Substitutions in a nanobody facing a helical WXG protein

An arginine on the helical surface of the target, a WXG100-family protein from Eubacteriales, meets two loops of a 122-residue nanobody at once. All structures here are computed, and each effect comes from comparing predicted complexes, with nothing measured.

Target: MDQILISFVRMLETSGVLRQLNNQLTEALYQMKIHMNELEGSWESEASLTIRTRFNALEPRFEQYHDVIEAYARFLDLTVQHYEATEATLKHNADNFV

Starting binder: QVQLVESGGGSVQAGGSLRLSCAASGSTSDITRVGWYRQAPGKQRELVAAITSTGLPIYADFVKGRFTISRDNAKNTVYLQMNSLKPEDTAVYYCKAKAFASADSLEFVDYWGQGTQVTVSS

Modelled complex:
């Protein structure tokens, strides 16, 4: 029982940490995009355009990374929620036991 | 189910300001991200700005500090403050919400508003 409760606390803590790190990762990815696009003002060539175009095509993946990590955090939250619901059901059945 | 209602569009002179609102209703606790997209005639729909459930704002490069996205959780509303508007900002602006499909789902669904016209004249 105590080990399960410690696990729930750790899962919710991990969920919060994942969301915090996801925020930092997403911000870093968009900062890289900004810096790559700033090359337009200092390096005007076909090669520069090609590299910037290919990098900008990665932006949909930045959104996917954010979404995947958000889903992992939600999985942890839902797992705790489901255990709490199961515990309430078991207590109810035990209370009705004669 | 999430429903989105945009408002605040209209016509302004170049250099003017508008504030767009996107009010969300329904299963709003499942929303992970809200964004504004725009579509000019003959062009593809493009991201303008987005805000995550943690409050991280994301802006397209062309915004260059002119627009600010914000969120009022009590009203389930996301705002786009558009300053220093240019004729090239003329477009239909759409609100999009990315949300989990249900309270127990890990699958994402996109919801779109109907759009609001922004017209910026010279």
């Amino acid at each position: 029982m105590d080990q399960i409760l410690i696990s729930f606390v750790r899962m919710l803590e991990t969920s919060g940490v994942l969301r915090q790190l996801n925020n930092q990762l997403t911000e870093a990815l968009y900062q890289m995009k900004i810096h790559m696009n700033e090359l337009e003002g200092s390096w005007e060539s076909e090669a520069s355009l090609t590299i910037r175009t290919r990098f900008n095509a990665l932006e949909p993946r930045f959104e996917q990374y954010h979404d995947v990590i958000e889903a992992y955090a939600r999985f942890l939250d839902l797992t705790v929620q489901h255990y709490e619901a199961t515990e309430a059901t078991l207590k109810h059945n035990a209370d009705n036991f004669v | 189910q999430v429903q989105l209602v945009e408002s605040g569009g209209g016509s302004v002179q170049a250099g003017g300001s508008l504030r767009l609102s996107c009010a969300a209703s329904g299963s709003t606790s499942d929303i992970t991200r809200v964004g504004w997209y725009r579509q000019a005639p003959g062009k593809q729909r493009e991201l303008v700005a987005a805000i995550t459930s943690t409050g991280l704002p994301i802006y397209a490069d062309f915004v260059k500090g002119r627009f600010t996205i914000s969120r009022d959780n009590a009203k389930n509303t996301v705002y786009l403050q558009m300053n220093s508007l240019k004729p090239e900002d003329t477009a239909v602006y759409y609100c999009k919400a990315k949300a989990f499909a249900s309270a127990d789902s890990l699958e994402f669904v996109d919801y779109w508003g109907q759009g609001t016209q922004v017209t910026v004249s010279s």

That arginine is R74. It forms a salt bridge with binder D30 in CDR1 and hydrogen bonds with the backbone of CDR3. Nearby, binder R33 and K98 pair with target D67, while CDR2 lies across target N23, T26, E27 and Y30. Numbering is sequential along each chain, not by an antibody scheme. Each variant is compared with its parent, the best design so far, which stays in place unless outdone.

According to the prediction, a variant with F to W at position 100 and L to I at position 106 binds about as well as the parent. Both CDR3 residues keep their target partners: E70, A71 and R74 for the ring, R74 and F75 for the aliphatic chain. These similar side chains seem tolerated, although the binder's D30 salt bridge is lost.

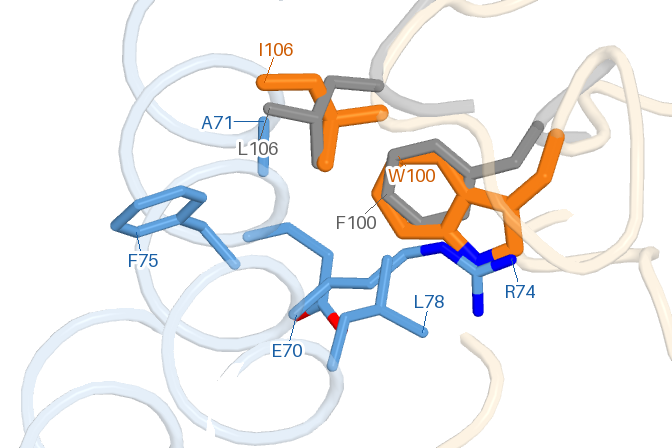
Substitutions at 100 and 106 near target E70, A71, R74 and F75, with old side chains gray, new ones orange and target residues blue. Each close-up shows one of several predicted models, with close polar atoms joined by dashes; the text counts only contacts that most of the models share.

In simulations, a variant with L to I at position 56 and S to T at position 102 is predicted to bind less favorably. In CDR2, leucine spans target N23, T26 and E27, whereas isoleucine, branching nearer the backbone, reaches only T26. T102 keeps its backbone bond to target R74, making position 56 the likelier cause.

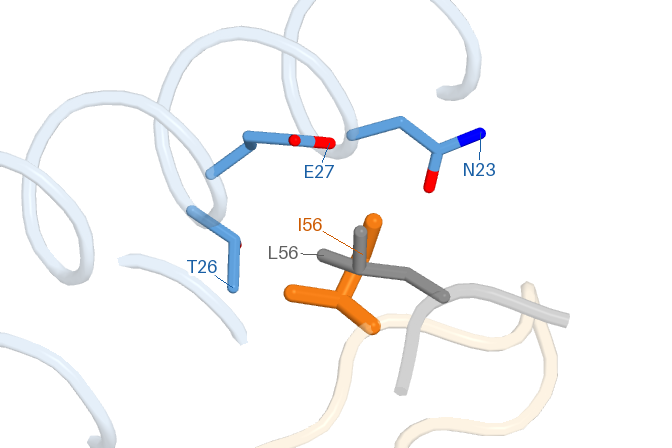
L to I at position 56, near target N23, T26 and E27.

The next variant has F to Y at position 100 and D to I at position 104; predicted binding is preserved. Tyrosine adds hydrogen bonding to target E70 but leaves A71, perhaps an even trade. Position 104 only grazes the target either way.

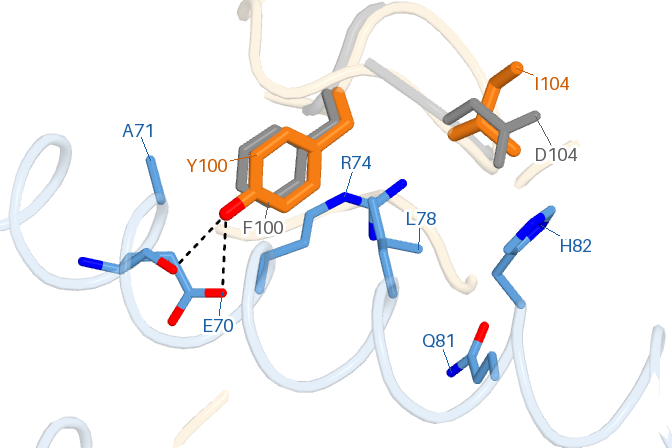
Substitutions at 100 and 104, near target E70, A71, R74 and L78.

Given R to K at position 33 and I to Y at position 58, the binder is expected to bind worse. Lysine forms salt bridges with target D67 and E63, and tyrosine stays against target Y30 while hydrogen bonding to E63. These contacts do not explain the decline.

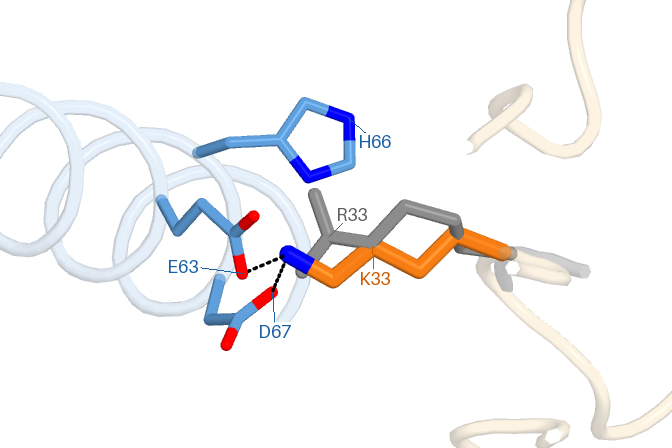
R to K at position 33, near target E63, H66 and D67.

With T to R at position 32 and S to H at position 53, the modelled hold is essentially unchanged. Both new side chains engage target E70, by a salt bridge and a hydrogen bond respectively. However, the arginine also approaches target R19 and R74, whose like charges may cancel the benefit.

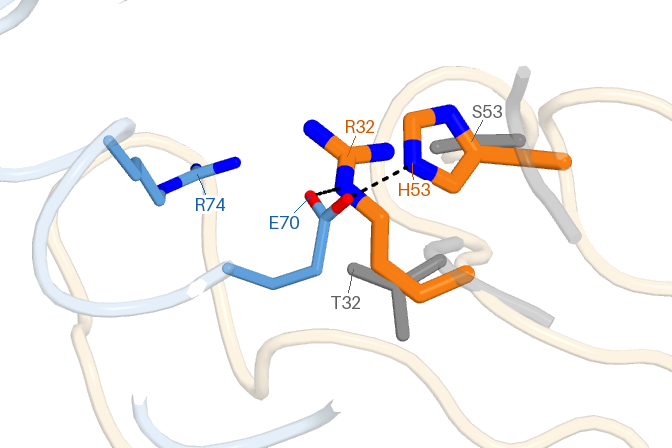
Substitutions at 32 and 53, near target E70 and R74.

The prediction for R to Y at position 33 with F to W at position 108 is far worse binding. Both parent residues contact target D67, and tyrosine cannot supply arginine's charge. The variant cannot be placed reliably on the target, so its contacts are unknown.

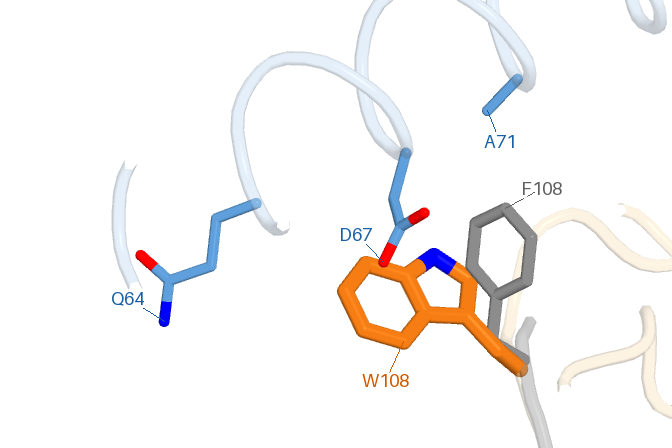
F to W at position 108, overlaid on the parent's pose near target Q64, D67 and A71.

In simulations, a variant with S to H at position 53 and L to N at position 56 is predicted to bind less favorably. Histidine again bonds to target E70. Asparagine hydrogen bonds to the target backbone at N23 but abandons T26 and E27, suggesting that a polar contact poorly replaces leucine's coverage.

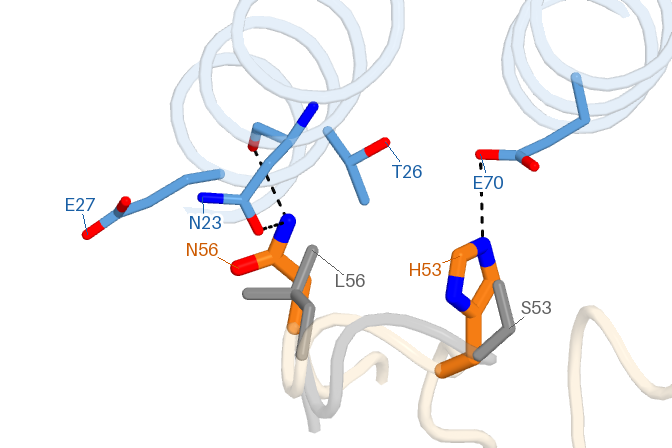
Substitutions at 53 and 56, near target N23, T26, E27 and E70.

Another variant carries T to I at position 32 and F to L at position 108; predicted binding is enhanced. Position 32 still rests against target E70, and 108 against D67. Aliphatic side chains may fit the carbon portions of these acids better, though neither substitution can be credited alone. This variant becomes the parent.

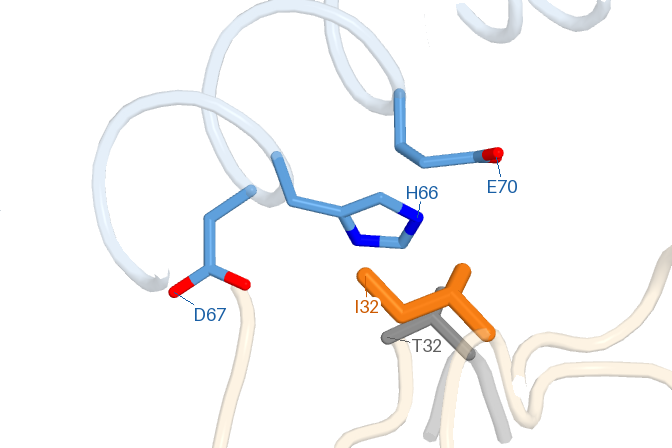
T to I at position 32, near target H66, D67 and E70.

Given D to N at position 30 and R to E at position 33, the binder is expected to bind far worse. Neutral asparagine loses the salt bridge to target R74. Glutamate loses the one to D67, along with a hydrogen bond to H66, and brings negative charge toward an acidic patch.

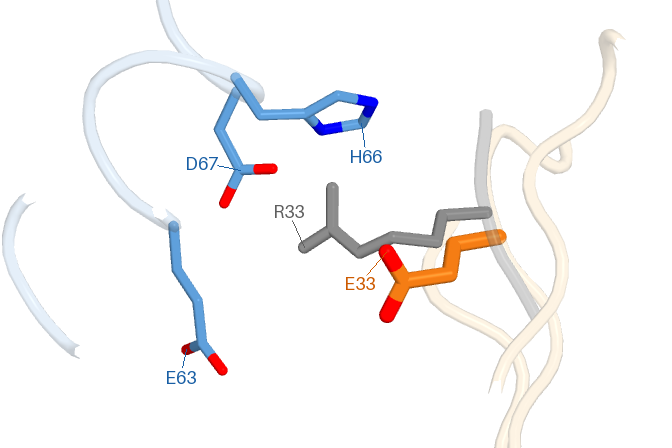
R to E at position 33, near target E63, H66 and D67.

With R to G at position 33 and L to F at position 56, the modelled hold loosens greatly. Glycine has no side chain to reach target H66 or D67. Phenylalanine keeps T26 and E27, exchanging N23 for target Y30, so the missing arginine is plausibly the larger cost.

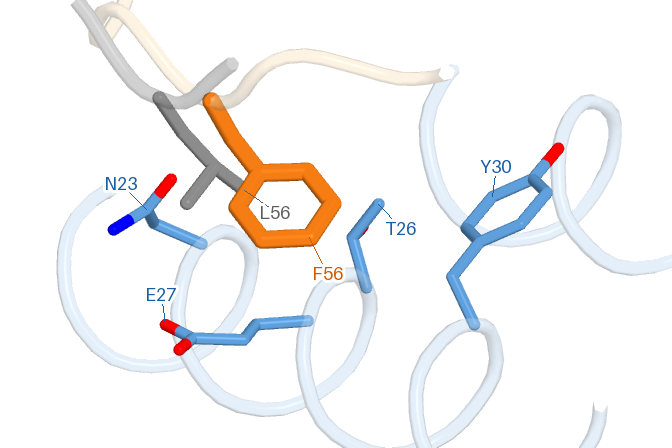
L to F at position 56, near target N23, T26, E27 and Y30.

According to the prediction, T to Q at position 54 with K to R at position 98 binds better. The longer glutamine gives up a hydrogen bond to target N23 but lies along both N23 and R19. Arginine maintains the salt bridge from CDR3 to target D67. Either the added reach or the broader charged group could help, and both pass into the new parent.

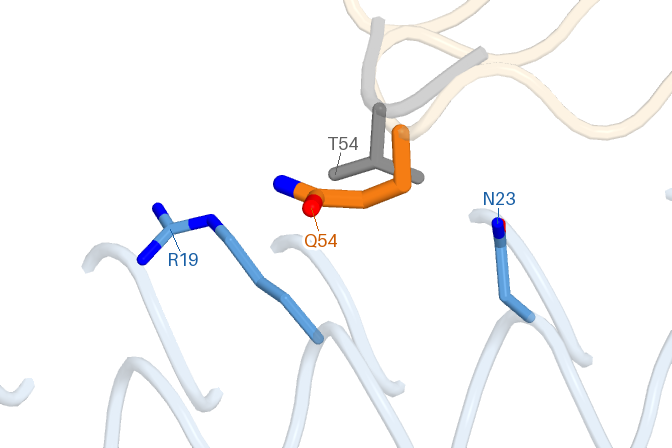
T to Q at position 54, near target R19 and N23.

In simulations, a variant with I to Y at position 32 and L to K at position 108 is predicted to bind less favorably. Tyrosine covers target H66, D67 and E70, as isoleucine now does, and adds a hydrogen bond to D67. Lysine touches D67 without forming a salt bridge. The contacts offer no clear reason for the loss.

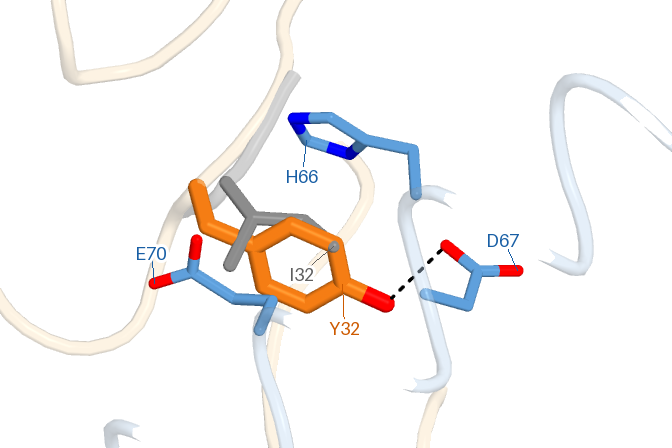
I to Y at position 32, near target H66, D67 and E70.

A variant bears T to I at position 52 and R to N at position 98; predicted binding is greatly diminished. Isoleucine gains contact with target T26 but cannot keep threonine's hydrogen bond to N23. Short, neutral asparagine loses the D67 salt bridge. New contacts elsewhere apparently cannot compensate.

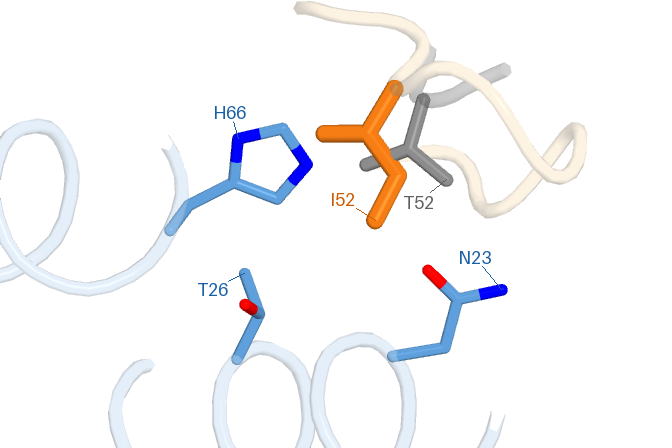
T to I at position 52, near target N23, T26 and H66.

Given S to L at position 105 and L to W at position 106, the binder is expected to bind worse. The backbone bond from 105 to target R74 survives. Tryptophan keeps target F75 and reaches A71 but leaves R74 and L78, suggesting that this bulky ring fits less well than leucine.

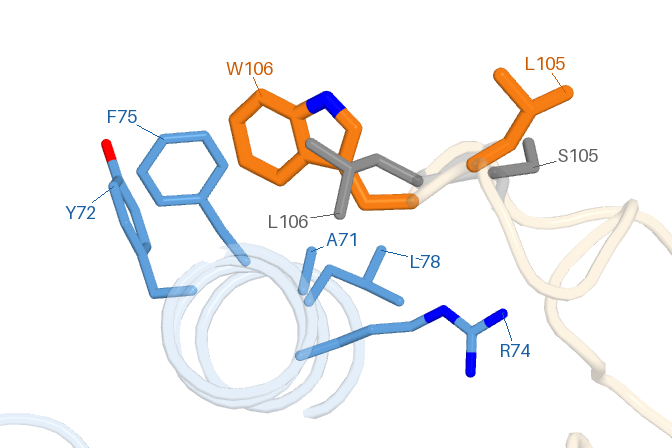
Substitutions at 105 and 106, near target A71, R74, F75 and L78.

With D to E at position 30 and L to N at position 56, the modelled hold loosens greatly. Glutamate retains the salt bridge to target R74. Asparagine again trades T26 and E27 for bonding to N23, while binder T52 loses its own bond there. The repeated pattern points toward position 56.

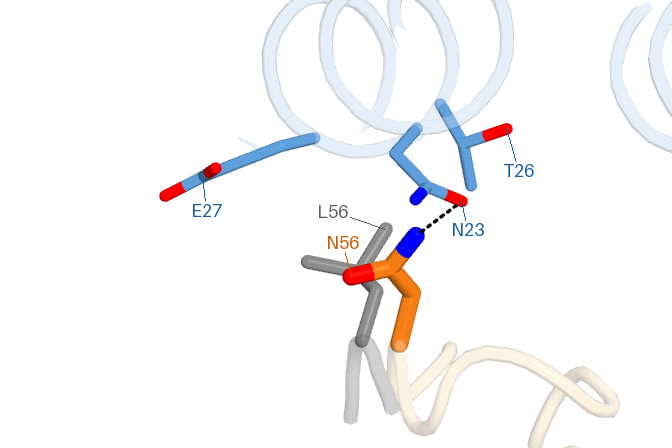
L to N at position 56, near target N23, T26 and E27.

According to the prediction, I to S at position 32 with S to W at position 105 binds far worse. Small serine scarcely reaches the target surface that isoleucine covers, a plausible cause. Tryptophan keeps the backbone bond to target R74, but may contribute, since binder L106 loses contact with target L78.

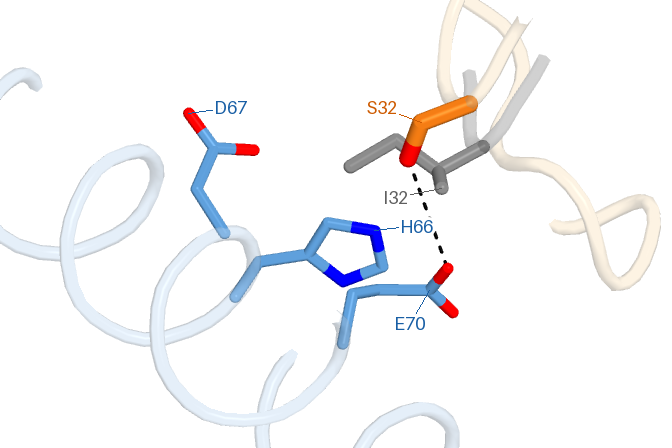
I to S at position 32, near target H66, D67 and E70.

In simulations, a variant with L to Y at position 56 and F to Q at position 100 is predicted to bind far less favorably. Tyrosine exchanges target E27 for N23, and glutamine hydrogen bonds to R74 but leaves E70 and A71. The binder shifts and loses its D30 salt bridge, so the ring at 100 may help seat it.

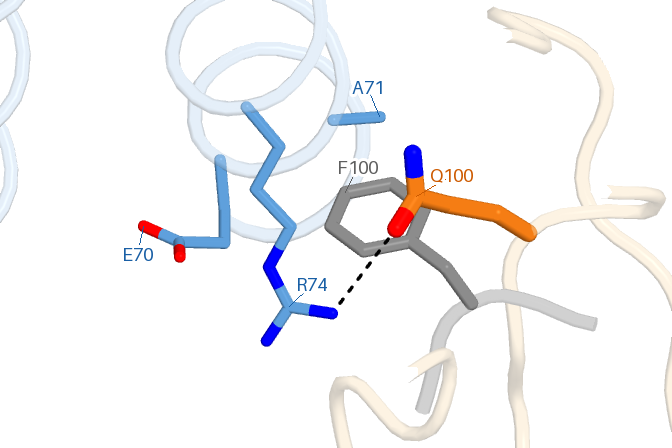
F to Q at position 100, near target E70, A71 and R74.

A variant has S to Y at position 102 and L to P at position 106; predicted binding is diminished. Tyrosine preserves the backbone bond to target R74. Proline, short and rigid, gives up R74, F75 and L78 and only brushes A71, probably sacrificing useful hydrophobic contact.

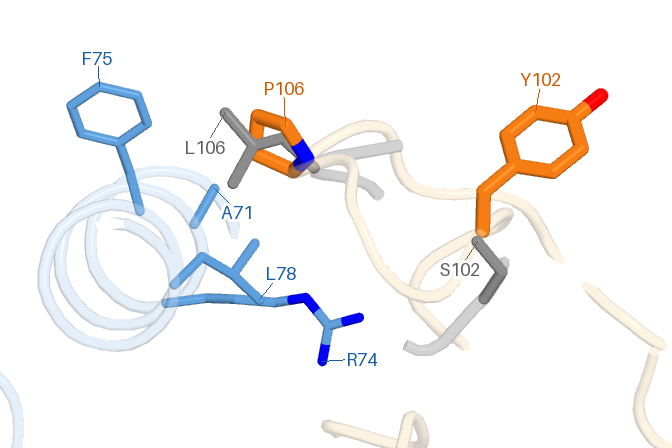
Substitutions at 102 and 106, near target A71, R74, F75 and L78.

The best design overall carries T to I at position 32, T to Q at position 54, K to R at position 98 and F to L at position 108. It is predicted to bind far better than the starting nanobody, with moderate confidence in the modelled interface.

Final binder: QVQLVESGGGSVQAGGSLRLSCAASGSTSDIIRVGWYRQAPGKQRELVAAITSQGLPIYADFVKGRFTISRDNAKNTVYLQMNSLKPEDTAVYYCKARAFASADSLELVDYWGQGTQVTVSS

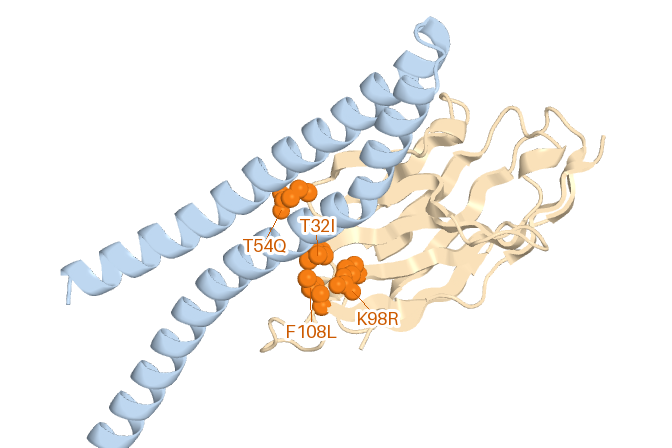
The final complex, with the target pale blue, the binder pale orange and the substituted side chains as orange spheres.

Because substitutions come in pairs, preferences at single positions are inferences. The predictions favor a binder that surrounds target R74 with aspartate at 30, an aromatic ring at 100 and backbone hydrogen bonds from 102, 103 and 105. Beside these, leucine or isoleucine at 106 suits the hydrophobic patch at target F75. The acidic stretch around target D67 and E70 favors arginine at binder positions 33 and 98, accompanied by isoleucine at 32 and leucine at 108. Along target R19 to E27, the favored CDR2 has threonine at 52, glutamine at 54 and leucine at 56.

The predictions argue against replacing binder R33 or L56, removing the positive charge at 98 or the ring at 100, shrinking 32 to serine, and putting tryptophan or proline at 106. On this surface, an extra hydrogen bond seems a poor exchange for an existing salt bridge or a well-fitted hydrophobic side chain.